# Editing a nanobody against a Flavobacteriales formyl transferase domain protein

The target, a formyl transferase domain protein from Flavobacteriales: MTIHLIAHSFDYIGKRTRYIPRLGWLGYHPSLLPRHRGRSAIEWAIKMHDAITGGTVFWLNAGIDRGDIAYQDWCFIPPEYYLNPKERATDLWRDELLPMGLKLFETAFKDILNGVIKRTPQDKRFSTFEPDTNVKDIYKPDLLMLEQFAGEST

The starting nanobody, numbered sequentially along its chain: QVQLQESGGGLVQAGGSLRLSCTVSGRTDNIDGMGWFRQAAGKGREFVAAMKLSDGRTYHTDSVKGRFTISKDSAKNTMYLQMNSLKPEDTAVYYCAHFDRGVDTPVLVFYINWGQGTQVTVSS

Everything said here about structures and binding comes from computed predictions rather than measurements.

## CDR2 and the end of CDR3

The first variant, R57K+I112V, was predicted to bind far better and became the best design so far. In CDR2, lysine preserved arginine's salt bridge to target E96 and also nestled against that residue. In CDR3, the shorter valine let go of target L146 and A150, and the pose shifted. A closer fit at E96 may have helped, but neither edit was tested alone.

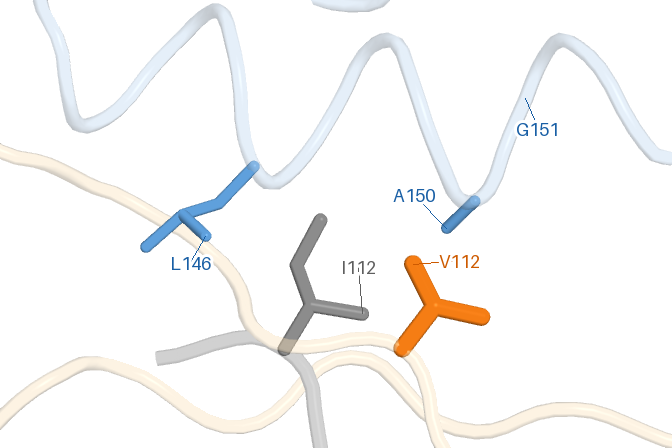
I112V near target L146, A150 and G151, with the old side chain gray, the new one orange and target residues blue. Each close-up shows one of several predicted models, with close polar atoms joined by dashes; the description keeps to bonds found in a majority of the models.

K52Q+V112I was predicted to diminish binding sharply. Binder K52 had formed a salt bridge with target D73 while touching W74 and hydrogen-bonding to its backbone. Now no reliable pose emerged. Since the starting design had docked with I112, suspicion fell on glutamine, which lacks lysine's charge.

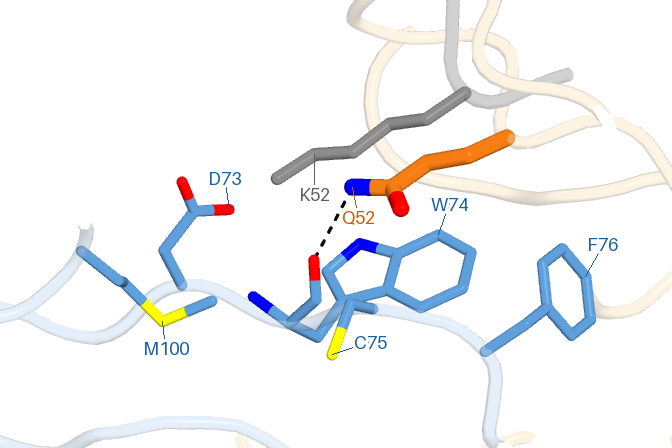
K52Q beside target D73, W74 and F76.

## Around the target's W74 strand

Y59H+P106D+L108V was computed to be strongly unfavorable. Binder Y59 had touched target F76 and hydrogen-bonded to E96, whereas histidine met P78 instead. Binder residue 106 left target D123 and F126 for a salt bridge with K118, and V108 lost target I52 while gaining a backbone hydrogen bond to Q72. The new polar contacts apparently could not make up for the losses.

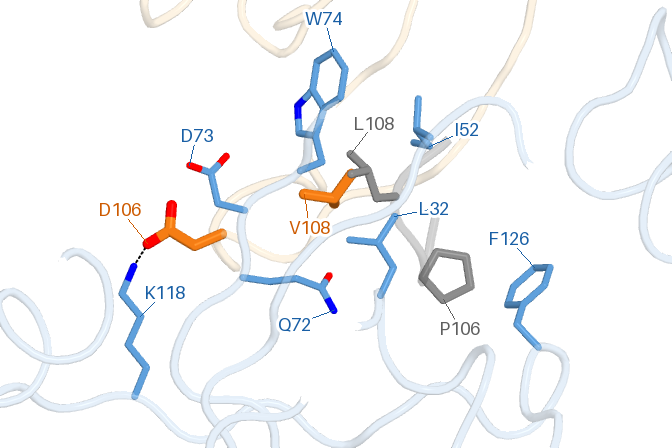
L108V and P106D among target L32, I52, Q72, K118 and F126.

With G33K+K52Y, the nanobody was expected to be a much weaker binder. It could not be placed with confidence. Binder G33 had only grazed target W74, while replacing K52 again removed the charged partner of target D73, a plausible cause, though the lysine at 33 may have contributed.

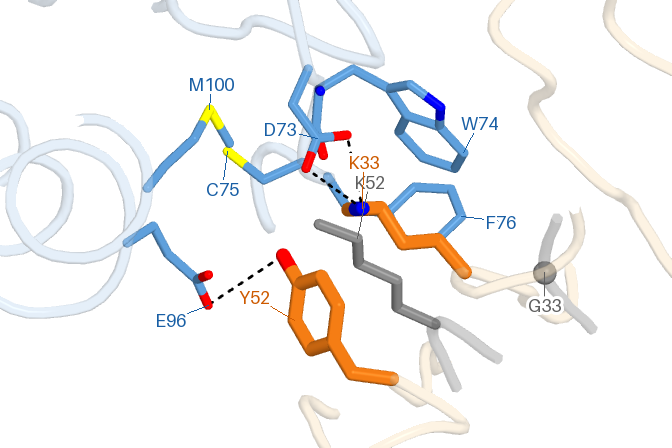
K52Y and G33K near target D73, W74 and E96.

K52S+L108I+Y111L was predicted to bind far worse. Binder L108 had rested against target L32, I52 and W74, and Y111 against target L146, but the variant gave no trustworthy pose for comparison. Serine, short and neutral, seemed a poor substitute for a lysine reaching toward target D73.

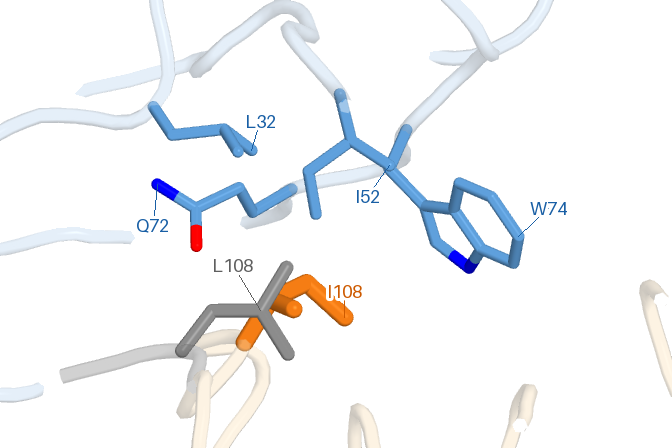
L108I amid target L32, I52, Q72 and W74.

Next came Y59F+V109I+F110E, computed to be highly unfavorable. Without its hydroxyl, binder residue 59 kept target F76 but lost the hydrogen bond to E96. Binder residue 109 left target L143, and E110 retained target I52 but not W74. Both the missing hydroxyl and a charge on a hydrophobic surface could have been costly.

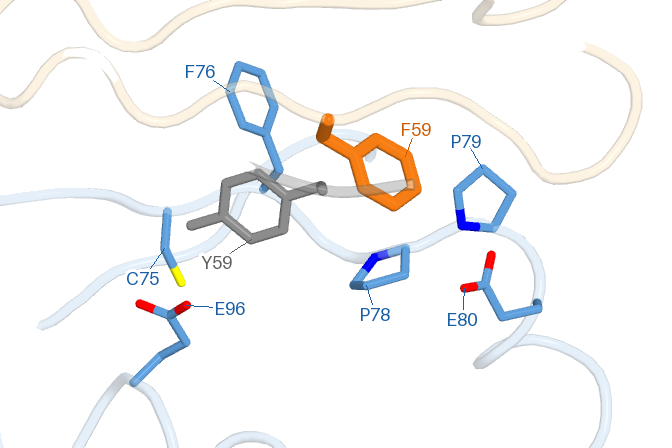
Y59F beside target F76, P78, P79 and E96.

P106V+L108P was predicted to diminish binding greatly. Binder residue 106 moved from target D123 and F126 to I69 and T120. Proline at 108 stayed by target L32 but exchanged I52 and W74 for L33, P34 and Q72. Because proline restricts the backbone, relocating it may have reshaped CDR3.

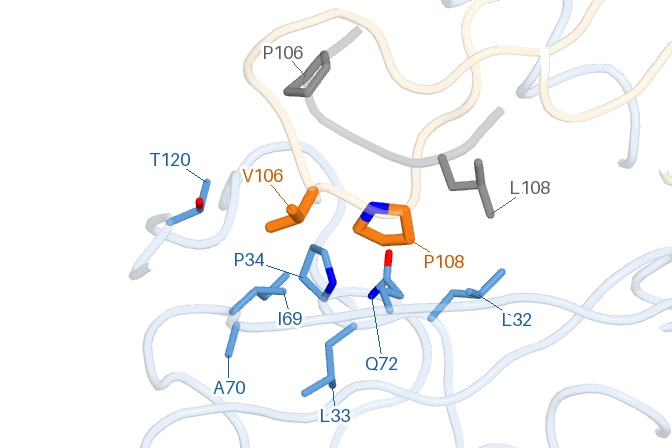
L108P and P106V near target L32, P34, I69 and T120.

The variant T105K+L108F was expected to be a weaker binder. Neither threonine nor lysine at 105 held a steady contact. Phenylalanine at 108 kept target L32 and W74 but lost I52, suggesting that a flat ring fitted this patch less well than leucine.

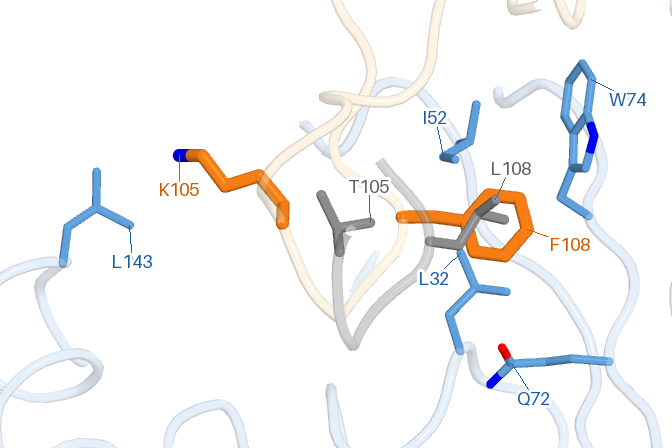
L108F and T105K with target L32, I52, W74 and L143.

## CDR1 and the neighboring loops

D32E+G33Y+Y59R was predicted to bind much worse, and no convincing pose was found. Previously, binder D32 had hydrogen-bonded to target W74, with G33 close by, while binder Y59 spanned target F76 and E96. Losing that tyrosine was one possible explanation, but the edits could not be separated.

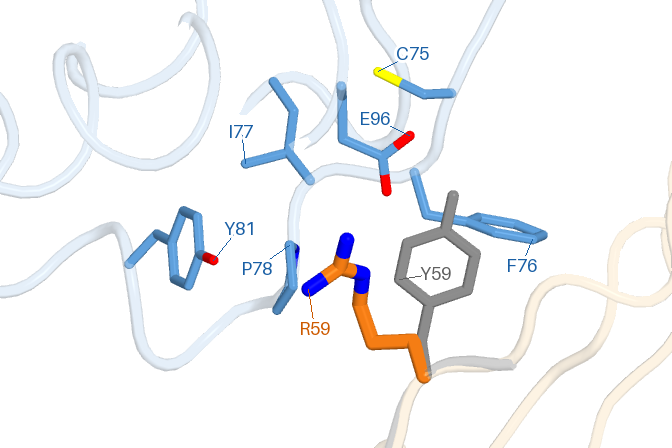
Y59R, laid onto the earlier design's pose, near target F76, P78 and E96.

G33R+V107Y+F110M was computed to be very unfavorable. Binder V107 had lain against target P34, F126 and L143, and binder F110 against I52 and W74. The edits may have disrupted those hydrophobic contacts, though without a dependable pose the cause stayed open.

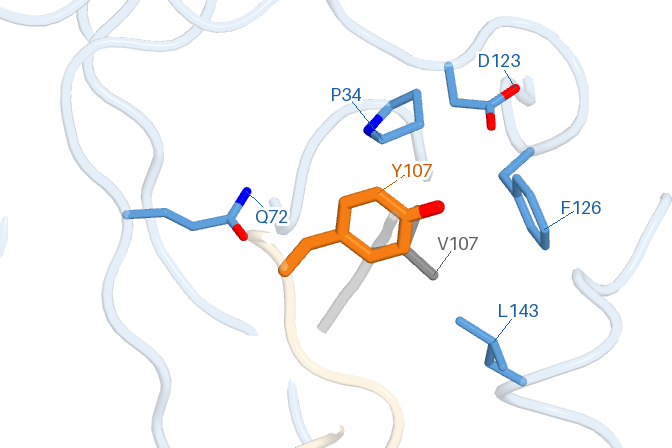
V107Y, superimposed on the earlier design's pose, near target P34, F126 and L143.

G33T+Y111A was predicted to diminish binding. Threonine made fuller contact with target W74 than glycine had, but alanine gave up tyrosine's contact with target L146. As the pose shifted, framework F47 also slipped off target P79. The local gain seemed to be outweighed by losses elsewhere.

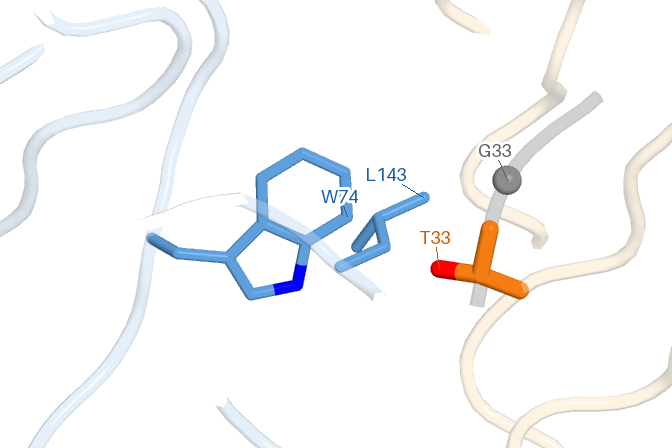
G33T with target W74 and L143.

D32E+T105V was predicted to boost binding, and both edits joined the best design so far. Glutamate maintained aspartate's hydrogen bond and contact with target W74. Valine reached target F126, where threonine had made no lasting contact, although binder K65 lost its salt bridge to target E80. Swapping a hydroxyl for a methyl beside an aromatic ring plausibly helped, but E32 may share the credit.

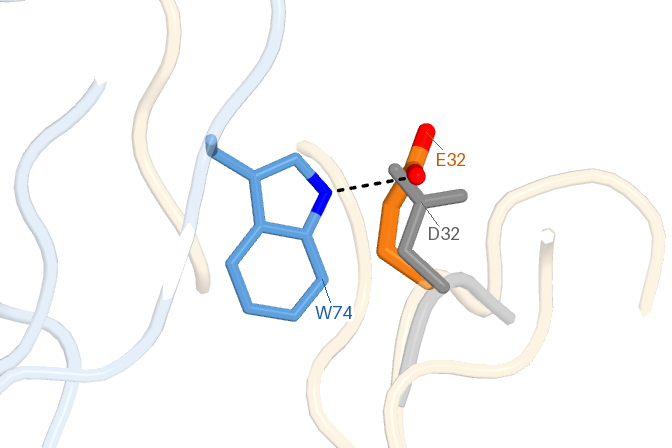
D32E beside target W74.

## CDR3 and the surface from L32 to F126

F99Y+V107P was predicted to leave binding about the same and was not kept. Tyrosine still touched target F76, and proline, like valine, met target P34 and F126. Binder L108 gained a backbone hydrogen bond to target Q72 while binder P106 lost D123 and F126, perhaps an even trade.

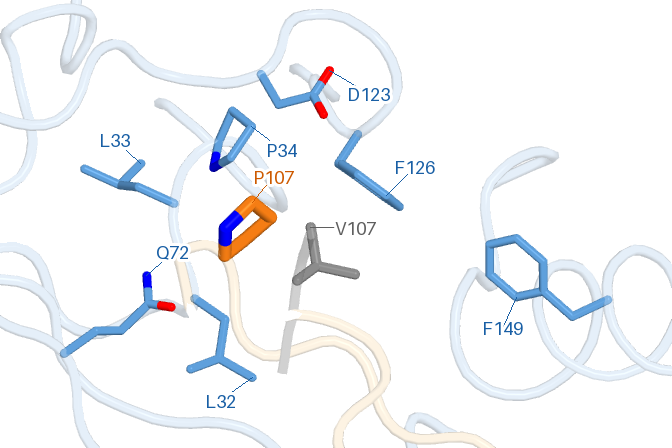
V107P near target P34, D123 and F126.

D104E+F110W yielded what was expected to be a far weaker binder. Residue 104 had no steady target contact in either form. Tryptophan at 110 left target I52 and W74 for F76, and binder V107 lost P34 and F126. The larger ring may have pushed the loop out of position.

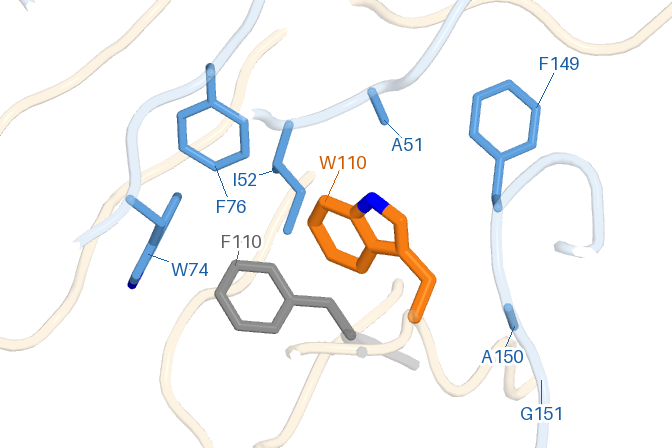
F110W among target I52, W74 and F76.

F99Y+G102N+L108I was predicted to bind better and became the best design so far. Binder Y99 stayed on target F76, and N102, like the glycine before it, made no stable contact. Isoleucine at 108 held target L32 and W74 while trading I52 for Q72. These modest changes did not clearly explain the gain, but they showed that residue 108 could do without I52.

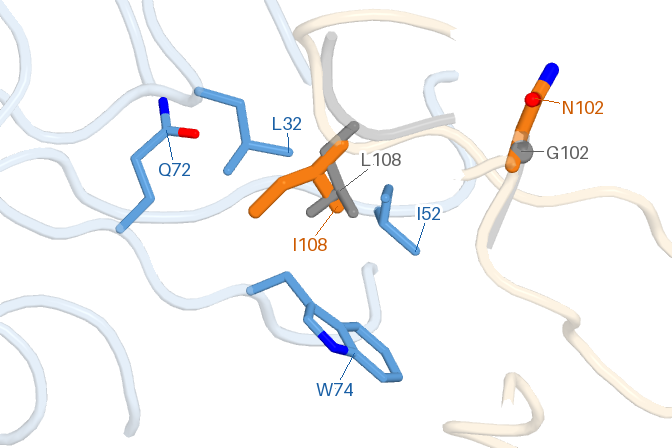
L108I and G102N with target L32, I52, Q72 and W74.

Y99K+P106Y was computed to be markedly unfavorable. Binder residue 99 moved from target F76 to W74, tyrosine at 106 touched target Q122 as well as D123, and the nanobody adopted a different pose. Removing an aromatic contact and a rigid proline together may have undone the earlier arrangement.

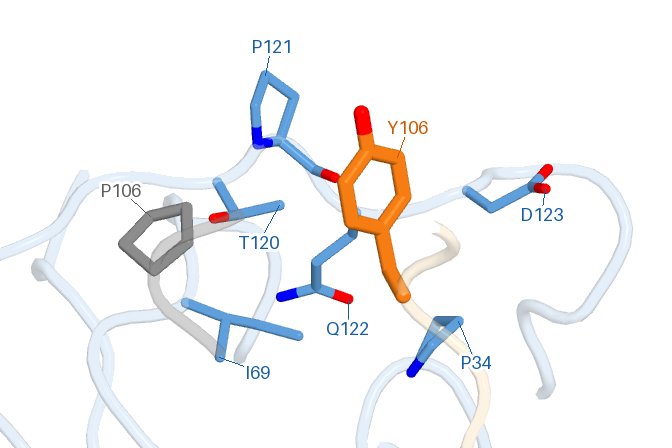
P106Y near target Q122 and D123, with the old binder laid onto the new pose.

## The W74 and F76 rings and their surroundings

G33L+A50V was computed to be roughly neutral and was not carried forward. Leucine leaned on target W74 and F76, which glycine had only brushed, and valine retained alanine's contact with F76. Binder F47 gained contact with that ring as Y99 lost it, so the extra bulk seemed mainly to redistribute the packing.

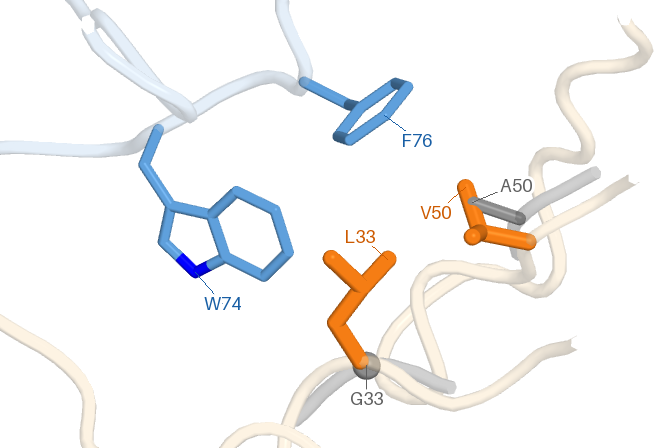
G33L and A50V beside target W74 and F76.

K52M+V107L+I108F was predicted to bind far worse, with no credible pose. Methionine approaches lysine's length but cannot form its salt bridge to target D73. The larger CDR3 side chains might also have disturbed the contacts of V107 with target P34 and F126, and of I108 with target L32, Q72 and W74.

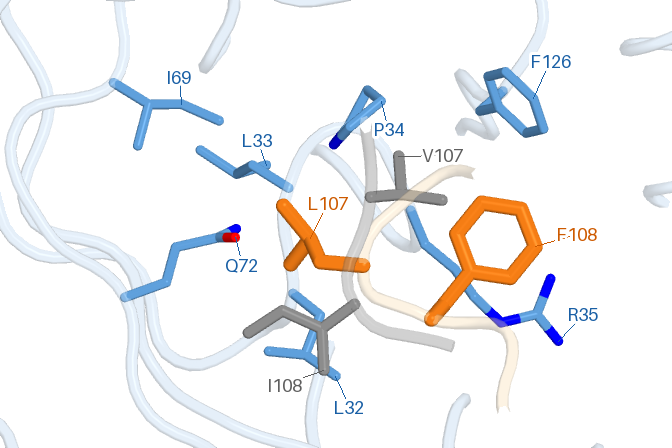
I108F and V107L, overlaid on the earlier design's pose, near target L32, P34, Q72 and F126.

## The whole interface

The best design overall carried D32E+R57K+F99Y+G102N+T105V+L108I+I112V. It had a confidently modelled interface and was predicted to bind far better than the starting nanobody.

Its sequence: QVQLQESGGGLVQAGGSLRLSCTVSGRTDNIEGMGWFRQAAGKGREFVAAMKLSDGKTYHTDSVKGRFTISKDSAKNTMYLQMNSLKPEDTAVYYCAHYDRNVDVPVIVFYVNWGQGTQVTVSS

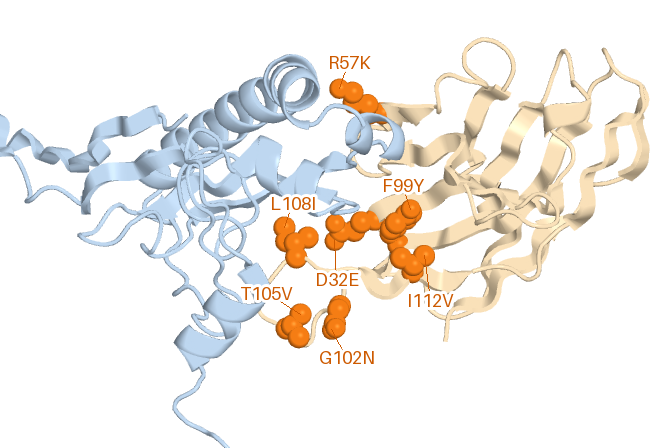
The final complex, with the target pale blue, the binder pale orange and side chains that differ from the start as orange spheres.

So what did this target want? The predictions favored a binder that surrounded target W74 and F76 and paired with the acidic residues nearby. That meant lysine at 52 for target D73, lysine at 57 and tyrosine at 59 for target E96, and an acidic residue at 32 hydrogen-bonding to W74.

In CDR3, they favored an aromatic ring at 99, proline at 106, compact nonpolar residues at 105 and 107 against target F126, leucine or isoleucine at 108 against target L32 and W74, and phenylalanine at 110 against target I52 and W74.

The edits to avoid were replacements of binder K52, Y59, P106 or F110, and phenylalanine at 108. Every variant containing one was predicted to bind worse, although each also carried other edits, so the individual preferences remain inferences.